Designing a nanobody against a Neisseria weixii protein

The target is a factor H binding protein-like C-terminal domain-containing protein from Neisseria weixii, possibly just one domain of it. Its site consists mostly of beta strands, with a short helix and neighboring loops.

Target sequence: MSGSFQYKGVALSSNGQGVFNYHVDFAQKTGSGEITGLKEHGHITLHKAVITDKLDSTLFQGITSKPMAGIEGKATGSNLDCNPVYRLGFFGPKAEEIAGHIEVRNQDPIHKHTYTTHPIGFSGLRQ

Starting nanobody sequence: DVQLVESGGGLVQPGGSLRLSCAASESIFSYNFMAWYRQGPGEQRELVAVILGESITLYADSVKGRFTISRDNAKNMVYLLMSNLRPEDTAVYYCNRQNRGPWGQGTQVTVSS

Numbering runs sequentially along each chain, without an antibody scheme. All structures and binding outcomes here come from computation, not experiment. Each step mutates the nanobody and compares it with the parent, the best design so far. The starting design has no reliable placement on the target.

Q: What happens with arginine in place of Tyr31 in CDR1 and asparagine in place of Ile56 in CDR2?

A: The variant underperforms in silico, and the parent stays. Both mutations make the surface more polar, but neither design docks convincingly, so contacts cannot explain the difference.

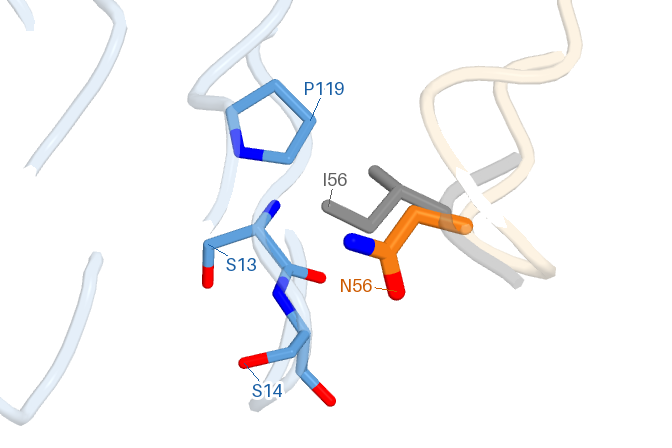
Asparagine in place of Ile56 near target Ser13, Ser14 and Pro119, with the old binder laid onto the new pose, the old side chain gray, the new one orange and target residues blue. Throughout, dashed lines are the polar contacts of just the one model drawn; some don't hold up in repeat predictions, and the text doesn't count them.

Q: What does phenylalanine in place of Leu58 in CDR2 do?

A: The modelled interface improves greatly, and this design becomes the parent. The nanobody now has a defined placement, with Phe58 lying against target Leu12, Ser13, Pro119 and Gly121. Glycine has no side chain, so a broad, flat ring can plausibly cover this largely nonpolar patch better than leucine can.

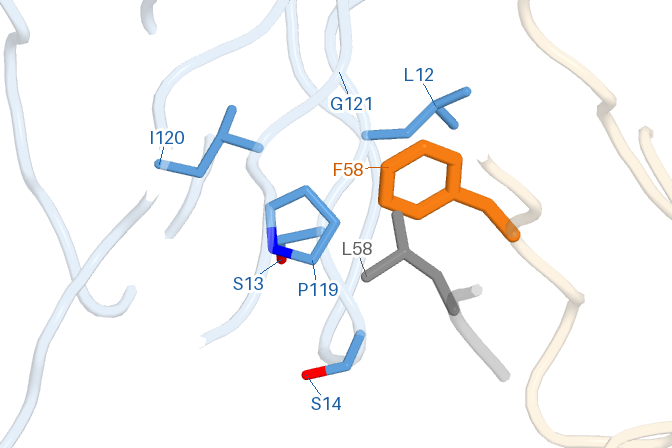
Phenylalanine in place of Leu58, with target Leu12, Ser13, Pro119 and Gly121.

Q: How does tyrosine in place of Asn32 in CDR1 fare?

A: The predicted effect is neutral, so the parent stays. Asn32 rests against target Phe91 and Ala99 and has a backbone hydrogen bond to target Glu97. Tyrosine lacks that bond but also reaches target Phe60 and Gly100 and hydrogen-bonds to target His101. Nanobody Gln98 meanwhile exchanges target Val10 for Leu125. Gains and losses seem to cancel.

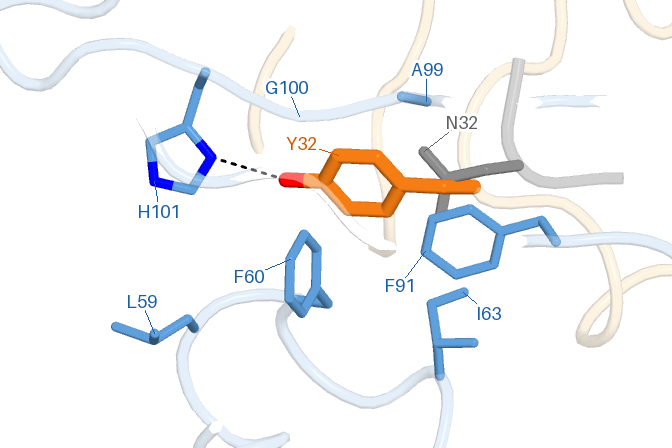
Tyrosine in place of Asn32, with target Phe60, Phe91, Ala99 and His101.

Q: What about lysine in place of Tyr31 with serine in place of Phe58?

A: The pair is computed to be highly unfavorable and is discarded. The parent's Tyr31 lies against target Gly92, Glu96 and Glu97, while Phe58 covers the target's Leu12 patch. Without these rings, the variant has no dependable placement. Serine is probably too small and polar for that patch, though lysine may share the blame.

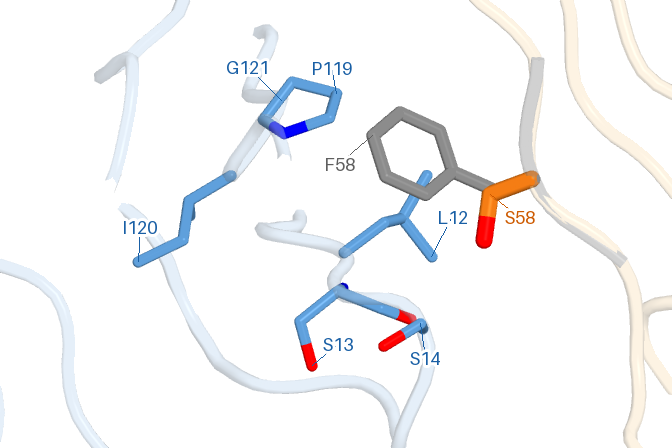
Serine in place of Phe58 near target Leu12, Pro119 and Gly121, with the variant laid onto the parent's pose.

Q: What follows from lysine in place of Ser30 and glycine in place of Asn32, both in CDR1?

A: The modelled interface deteriorates, and the parent stays. Ser30 grazes target Phe91 and Gly92, whereas lysine finds no lasting partner. Gly32 only brushes target Phe60 and Phe91, without the backbone bond to target Glu97. The nanobody shifts, and its Arg97 gains a salt bridge to target Glu97, apparently too little to offset the looser CDR1.

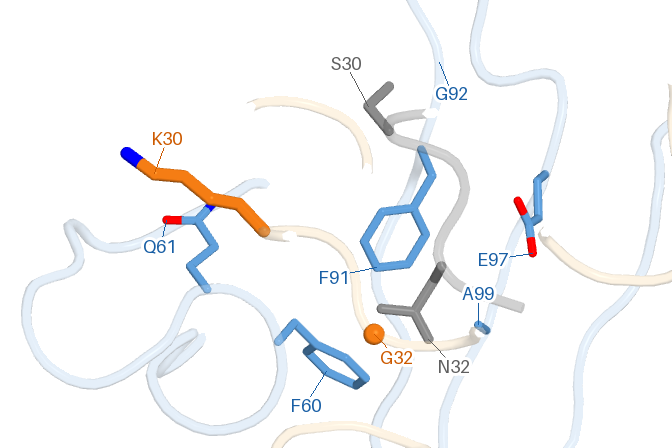
Glycine in place of Asn32 and lysine in place of Ser30, with target Phe60, Phe91, Gly92 and Glu97.

Q: How do histidine in place of Gln98 and isoleucine in place of Arg100, both in CDR3, compare?

A: They perform about like the parent in silico and are not kept. Histidine preserves glutamine's hydrogen bond to target Ser123 and trades target Val10 for Gly124 and Leu125. Isoleucine leans on target Leu125 as arginine does, suggesting that this contact needs no charge.

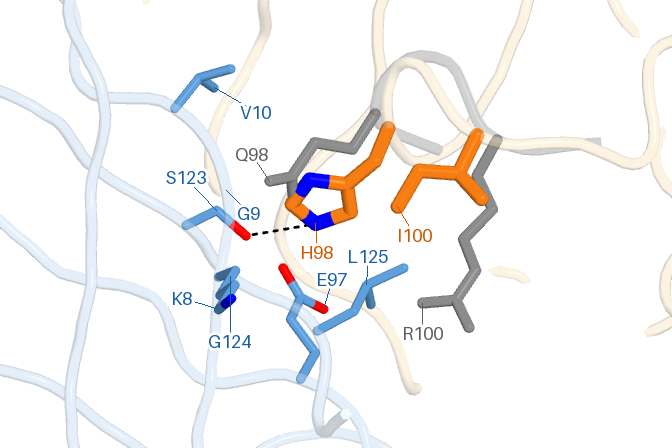
Histidine in place of Gln98 and isoleucine in place of Arg100, with target Val10, Ser123 and Leu125.

Q: What comes of alanine in place of Asn32 with arginine in place of Ser55 in CDR2?

A: The variant outperforms the parent in silico and replaces it. Alanine gives up target Ala99 but keeps the contact with target Phe91 and the backbone bond to target Glu97, so asparagine's amide seems dispensable. Ser55 grazes target Leu59, and arginine extends that light touch to target Thr58 and Gly62. These modest differences do not reveal which mutation matters.

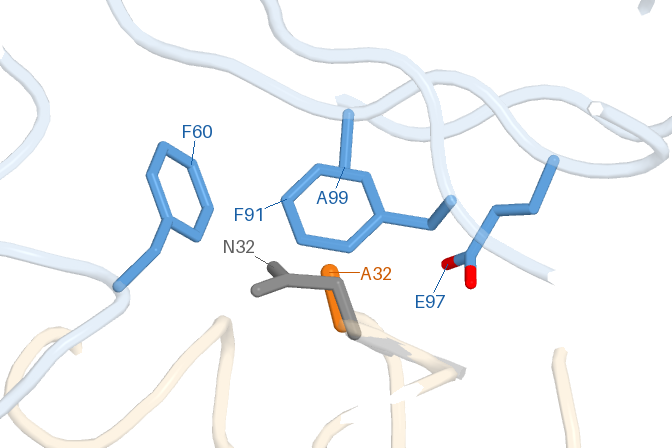
Alanine in place of Asn32, with target Phe91, Glu97 and Ala99.

Q: What is the effect of isoleucine in place of Tyr31 and valine in place of Phe58?

A: The pair is expected to hurt badly, so the parent stays. Position 31 only skims target Glu97 in either design. Valine holds target Leu12 and Ser13 but loses Pro119 and Gly121, and nanobody Lys64 loses its hydrogen bond to the target's Ser14 backbone. A short side chain probably cannot span the patch.

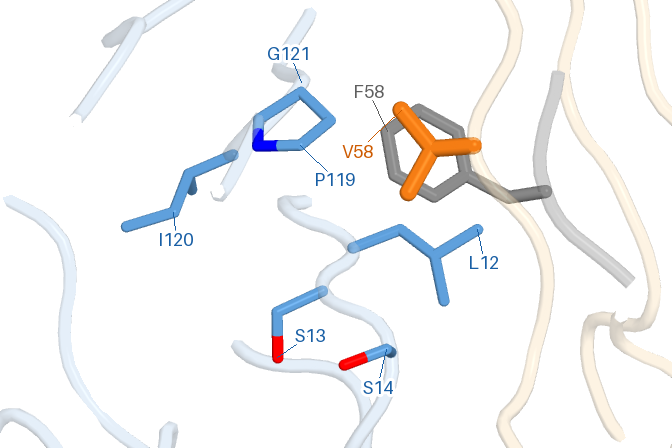
Valine in place of Phe58, with target Leu12, Ser13, Pro119 and Gly121.

Q: And leucine in place of Phe33 in CDR1, with isoleucine in place of Phe58?

A: The predicted effect is strongly negative, and neither is kept. Leu33 retains target Ser123 and gains Leu12, but loses Val10 and the backbone bond to target Glu97. Ile58 meets target Ser13, Pro119 and Ile120 while missing Leu12 and Gly121. Both replacements are hydrophobic, which suggests that shape matters at one or both positions.

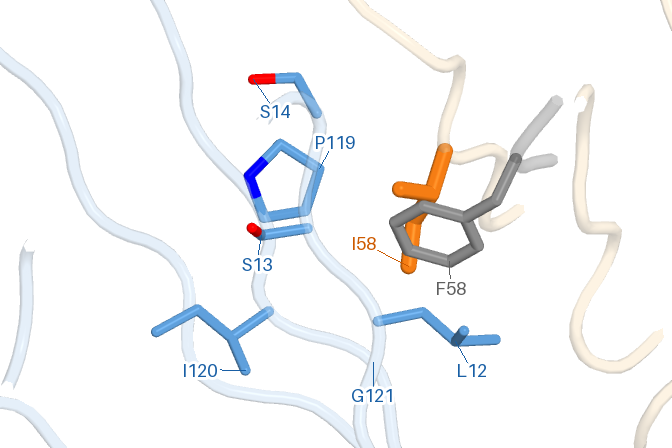
Isoleucine in place of Phe58, with target Leu12, Ser13, Pro119 and Ile120.

Q: What do isoleucine in place of Leu52 and tryptophan in place of Phe58 do to CDR2?

A: The modelled interface holds roughly level, and the parent stays. Ile52 adds target Phe122 to leucine's contact with target Gly121. Tryptophan keeps target Leu12, leaves Pro119 and Gly121, reaches Gln17 and hydrogen-bonds to the Ser13 backbone. A larger aromatic ring seems tolerable, although Ile52 could mask a cost.

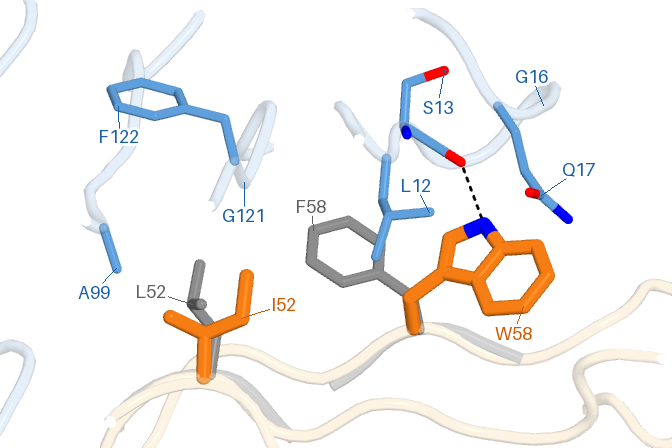
Tryptophan in place of Phe58 and isoleucine in place of Leu52, with target Leu12, Ser13, Gln17 and Phe122.

Q: How does CDR1 take proline in place of Phe29 and glycine in place of Ser30?

A: The variant underperforms by a wide margin in silico and is dropped. Neither residue at 29 holds the target. The parent's Ser30 shares a backbone hydrogen bond with target Gly92, whereas glycine merely brushes target Phe60. The nanobody shifts, and its Ala32 loses target Phe91 and Glu97. Rigid proline beside flexible glycine may reshape the loop.

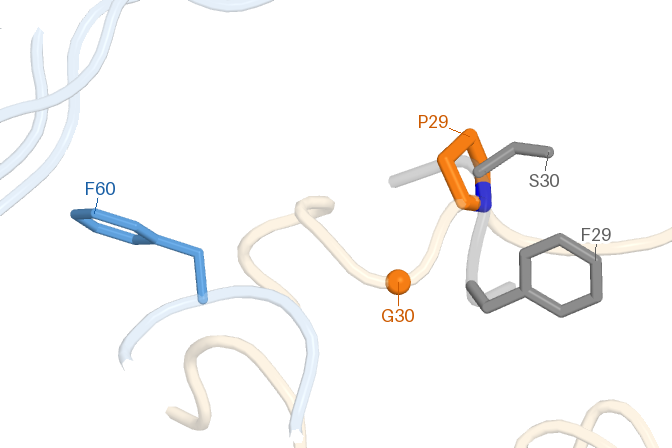
Glycine in place of Ser30 and proline in place of Phe29 near target Phe60, with the old binder laid onto the new pose.

Q: What about serine in place of Phe29 with isoleucine in place of Leu52?

A: This pair is computed to be favorable, giving a new parent. Position 29 still has no lasting target contact, while Ile52 again reaches target Phe122 as well as Gly121. Nanobody Arg97 gains a salt bridge to target Glu97, and nanobody Gln98 loses its bond to the target's Val10 backbone. Isoleucine's branching may fit the strand better, but serine could also act indirectly through CDR1.

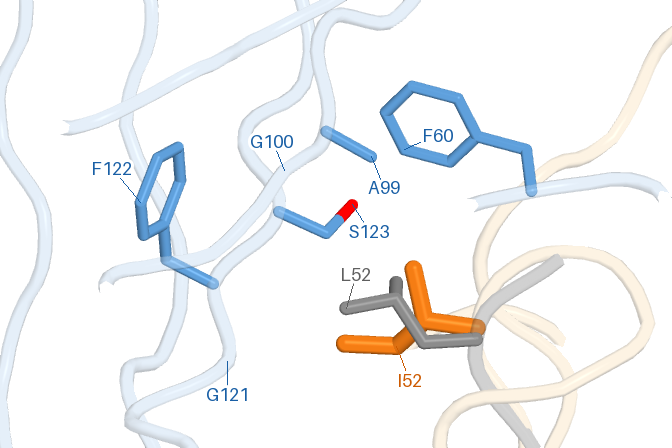
Isoleucine in place of Leu52, with target Gly121 and Phe122.

Q: What results from histidine in place of Arg55 and isoleucine in place of Phe58?

A: The modelled interface deteriorates sharply, so the parent stays. Histidine meets target Gln61, where arginine rests on Gly62. Ile58 keeps target Pro119 and Gly121 but loses Leu12, Ser13 and Ile120, and nanobody Lys64 loses its bond to target Ser14. Incomplete coverage of the patch is again a likely cause.

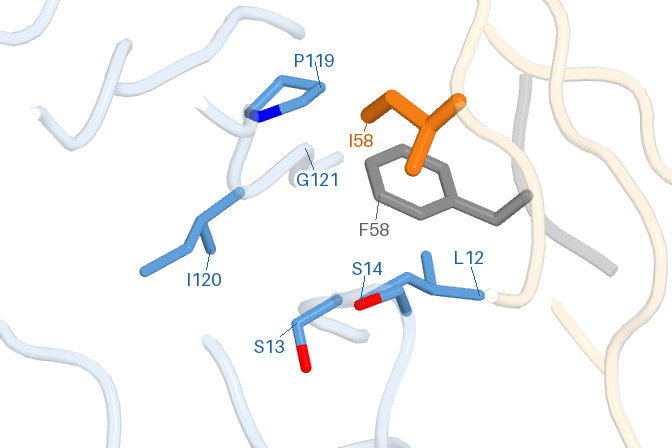
Isoleucine in place of Phe58, with target Leu12, Ser13, Pro119 and Gly121.

Q: How do phenylalanine in place of Ser30 and tryptophan in place of Gln98 fare?

A: They are expected to make little difference and are not kept. Phe30 settles against target Gly92 and Pro93, in a region serine only grazes. Trp98 lies on target Val10 but gives up glutamine's hydrogen bond to target Ser123. The added nonpolar contact may simply balance that loss.

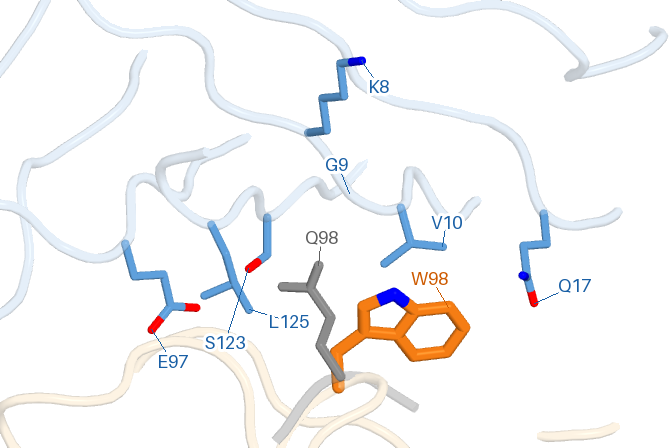
Tryptophan in place of Gln98, with target Val10 and Ser123.

Q: What happens with glycine in place of Ser30 and leucine in place of Ala32?

A: The predicted effect is very negative, and the parent stays. Gly30 grazes only target Phe91. Leu32 keeps target Phe91 and adds Phe60 and Ala99, but the backbone bonds from nanobody positions 32 and 33 to target Glu97 disappear. Bulk alone is a poor explanation, since an earlier parent tolerates tyrosine at 32, so glycine may contribute.

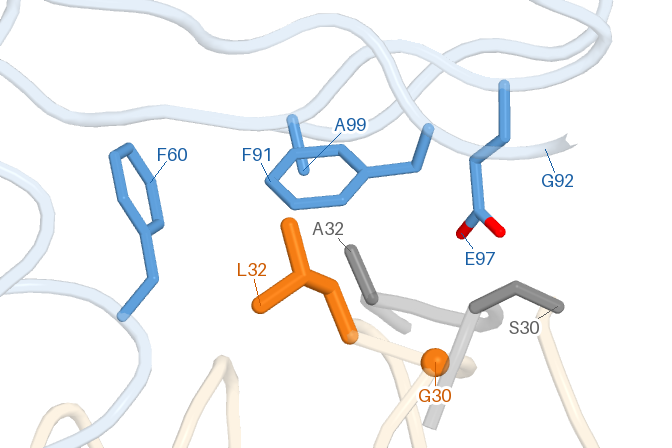
Leucine in place of Ala32 and glycine in place of Ser30, with target Phe60, Phe91, Glu97 and Ala99.

Q: What do aspartate in place of Phe58 and tyrosine in place of Gln98 bring?

A: They are computed to be severely unfavorable and are discarded. No reliable placement remains, so neither the ring's contacts nor glutamine's bond to target Ser123 has a clear substitute. Burying a charge against target Leu12 and Pro119 would be costly, making aspartate the likelier cause.

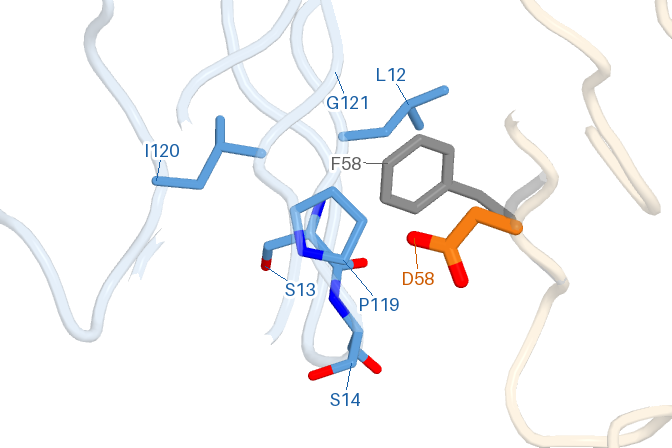
Aspartate in place of Phe58 near target Leu12, Pro119 and Gly121, with the variant laid onto the parent's pose.

Q: What comes of glycine in place of Ser30 with glutamate in place of Arg97 in CDR3?

A: The pair is expected to hurt greatly, and the parent stays. Glycine skims target Phe91, Gly92 and Glu97 much as serine does. The new glutamate replaces a salt bridge with a negative charge close to target Glu97. Repulsion is a natural explanation, but every variant carrying Gly30 fares poorly, so charge may not be the whole cause.

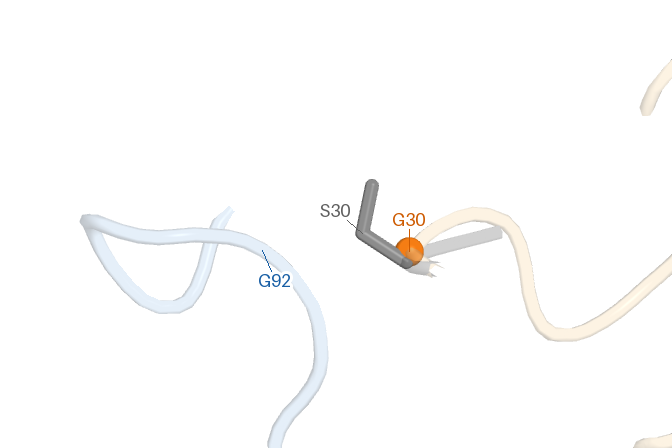
Glycine in place of Ser30, with target Gly92.

The best design carries Ser29, Ala32, Ile52, Arg55 and Phe58. It far outperforms the start in silico, and its interface is predicted with confidence.

Final nanobody sequence: DVQLVESGGGLVQPGGSLRLSCAASESISSYAFMAWYRQGPGEQRELVAVIIGERITFYADSVKGRFTISRDNAKNMVYLLMSNLRPEDTAVYYCNRQNRGPWGQGTQVTVSS

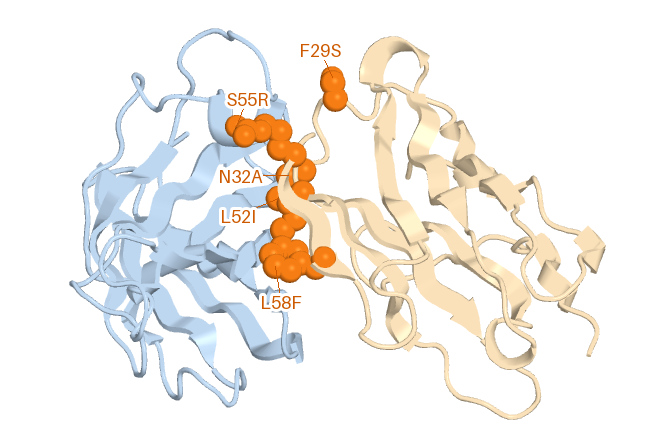
The whole final complex, with the target pale blue, the nanobody pale orange and the side chains that differ from the start as orange spheres.

The predictions favor, above all, an aromatic ring at nanobody position 58, spanning target Leu12, Ser13 and Pro119 through Gly121. Phenylalanine is the only isolated gain, and tryptophan appears tolerable. Nearby, the model supports nonpolar Val50 on target Leu12 and Ile52 on target Gly121 and Phe122, with nanobody Glu54 and Arg55 along the target's helix.

Around target Glu97, the predictions favor backbone hydrogen bonds from nanobody Ala32 and Phe33 and a positive side chain at nanobody position 97. Alanine at 32 suffices against target Phe91, while the ring at 33 covers target Val10 and Ser123. Nanobody positions 98 and 100 appear more permissive.

The predictions argue against aliphatic, small polar or charged residues at nanobody position 58, glycine at 30, and an acid facing target Glu97. Most of that evidence comes from paired mutations, so the individual causes remain inferences.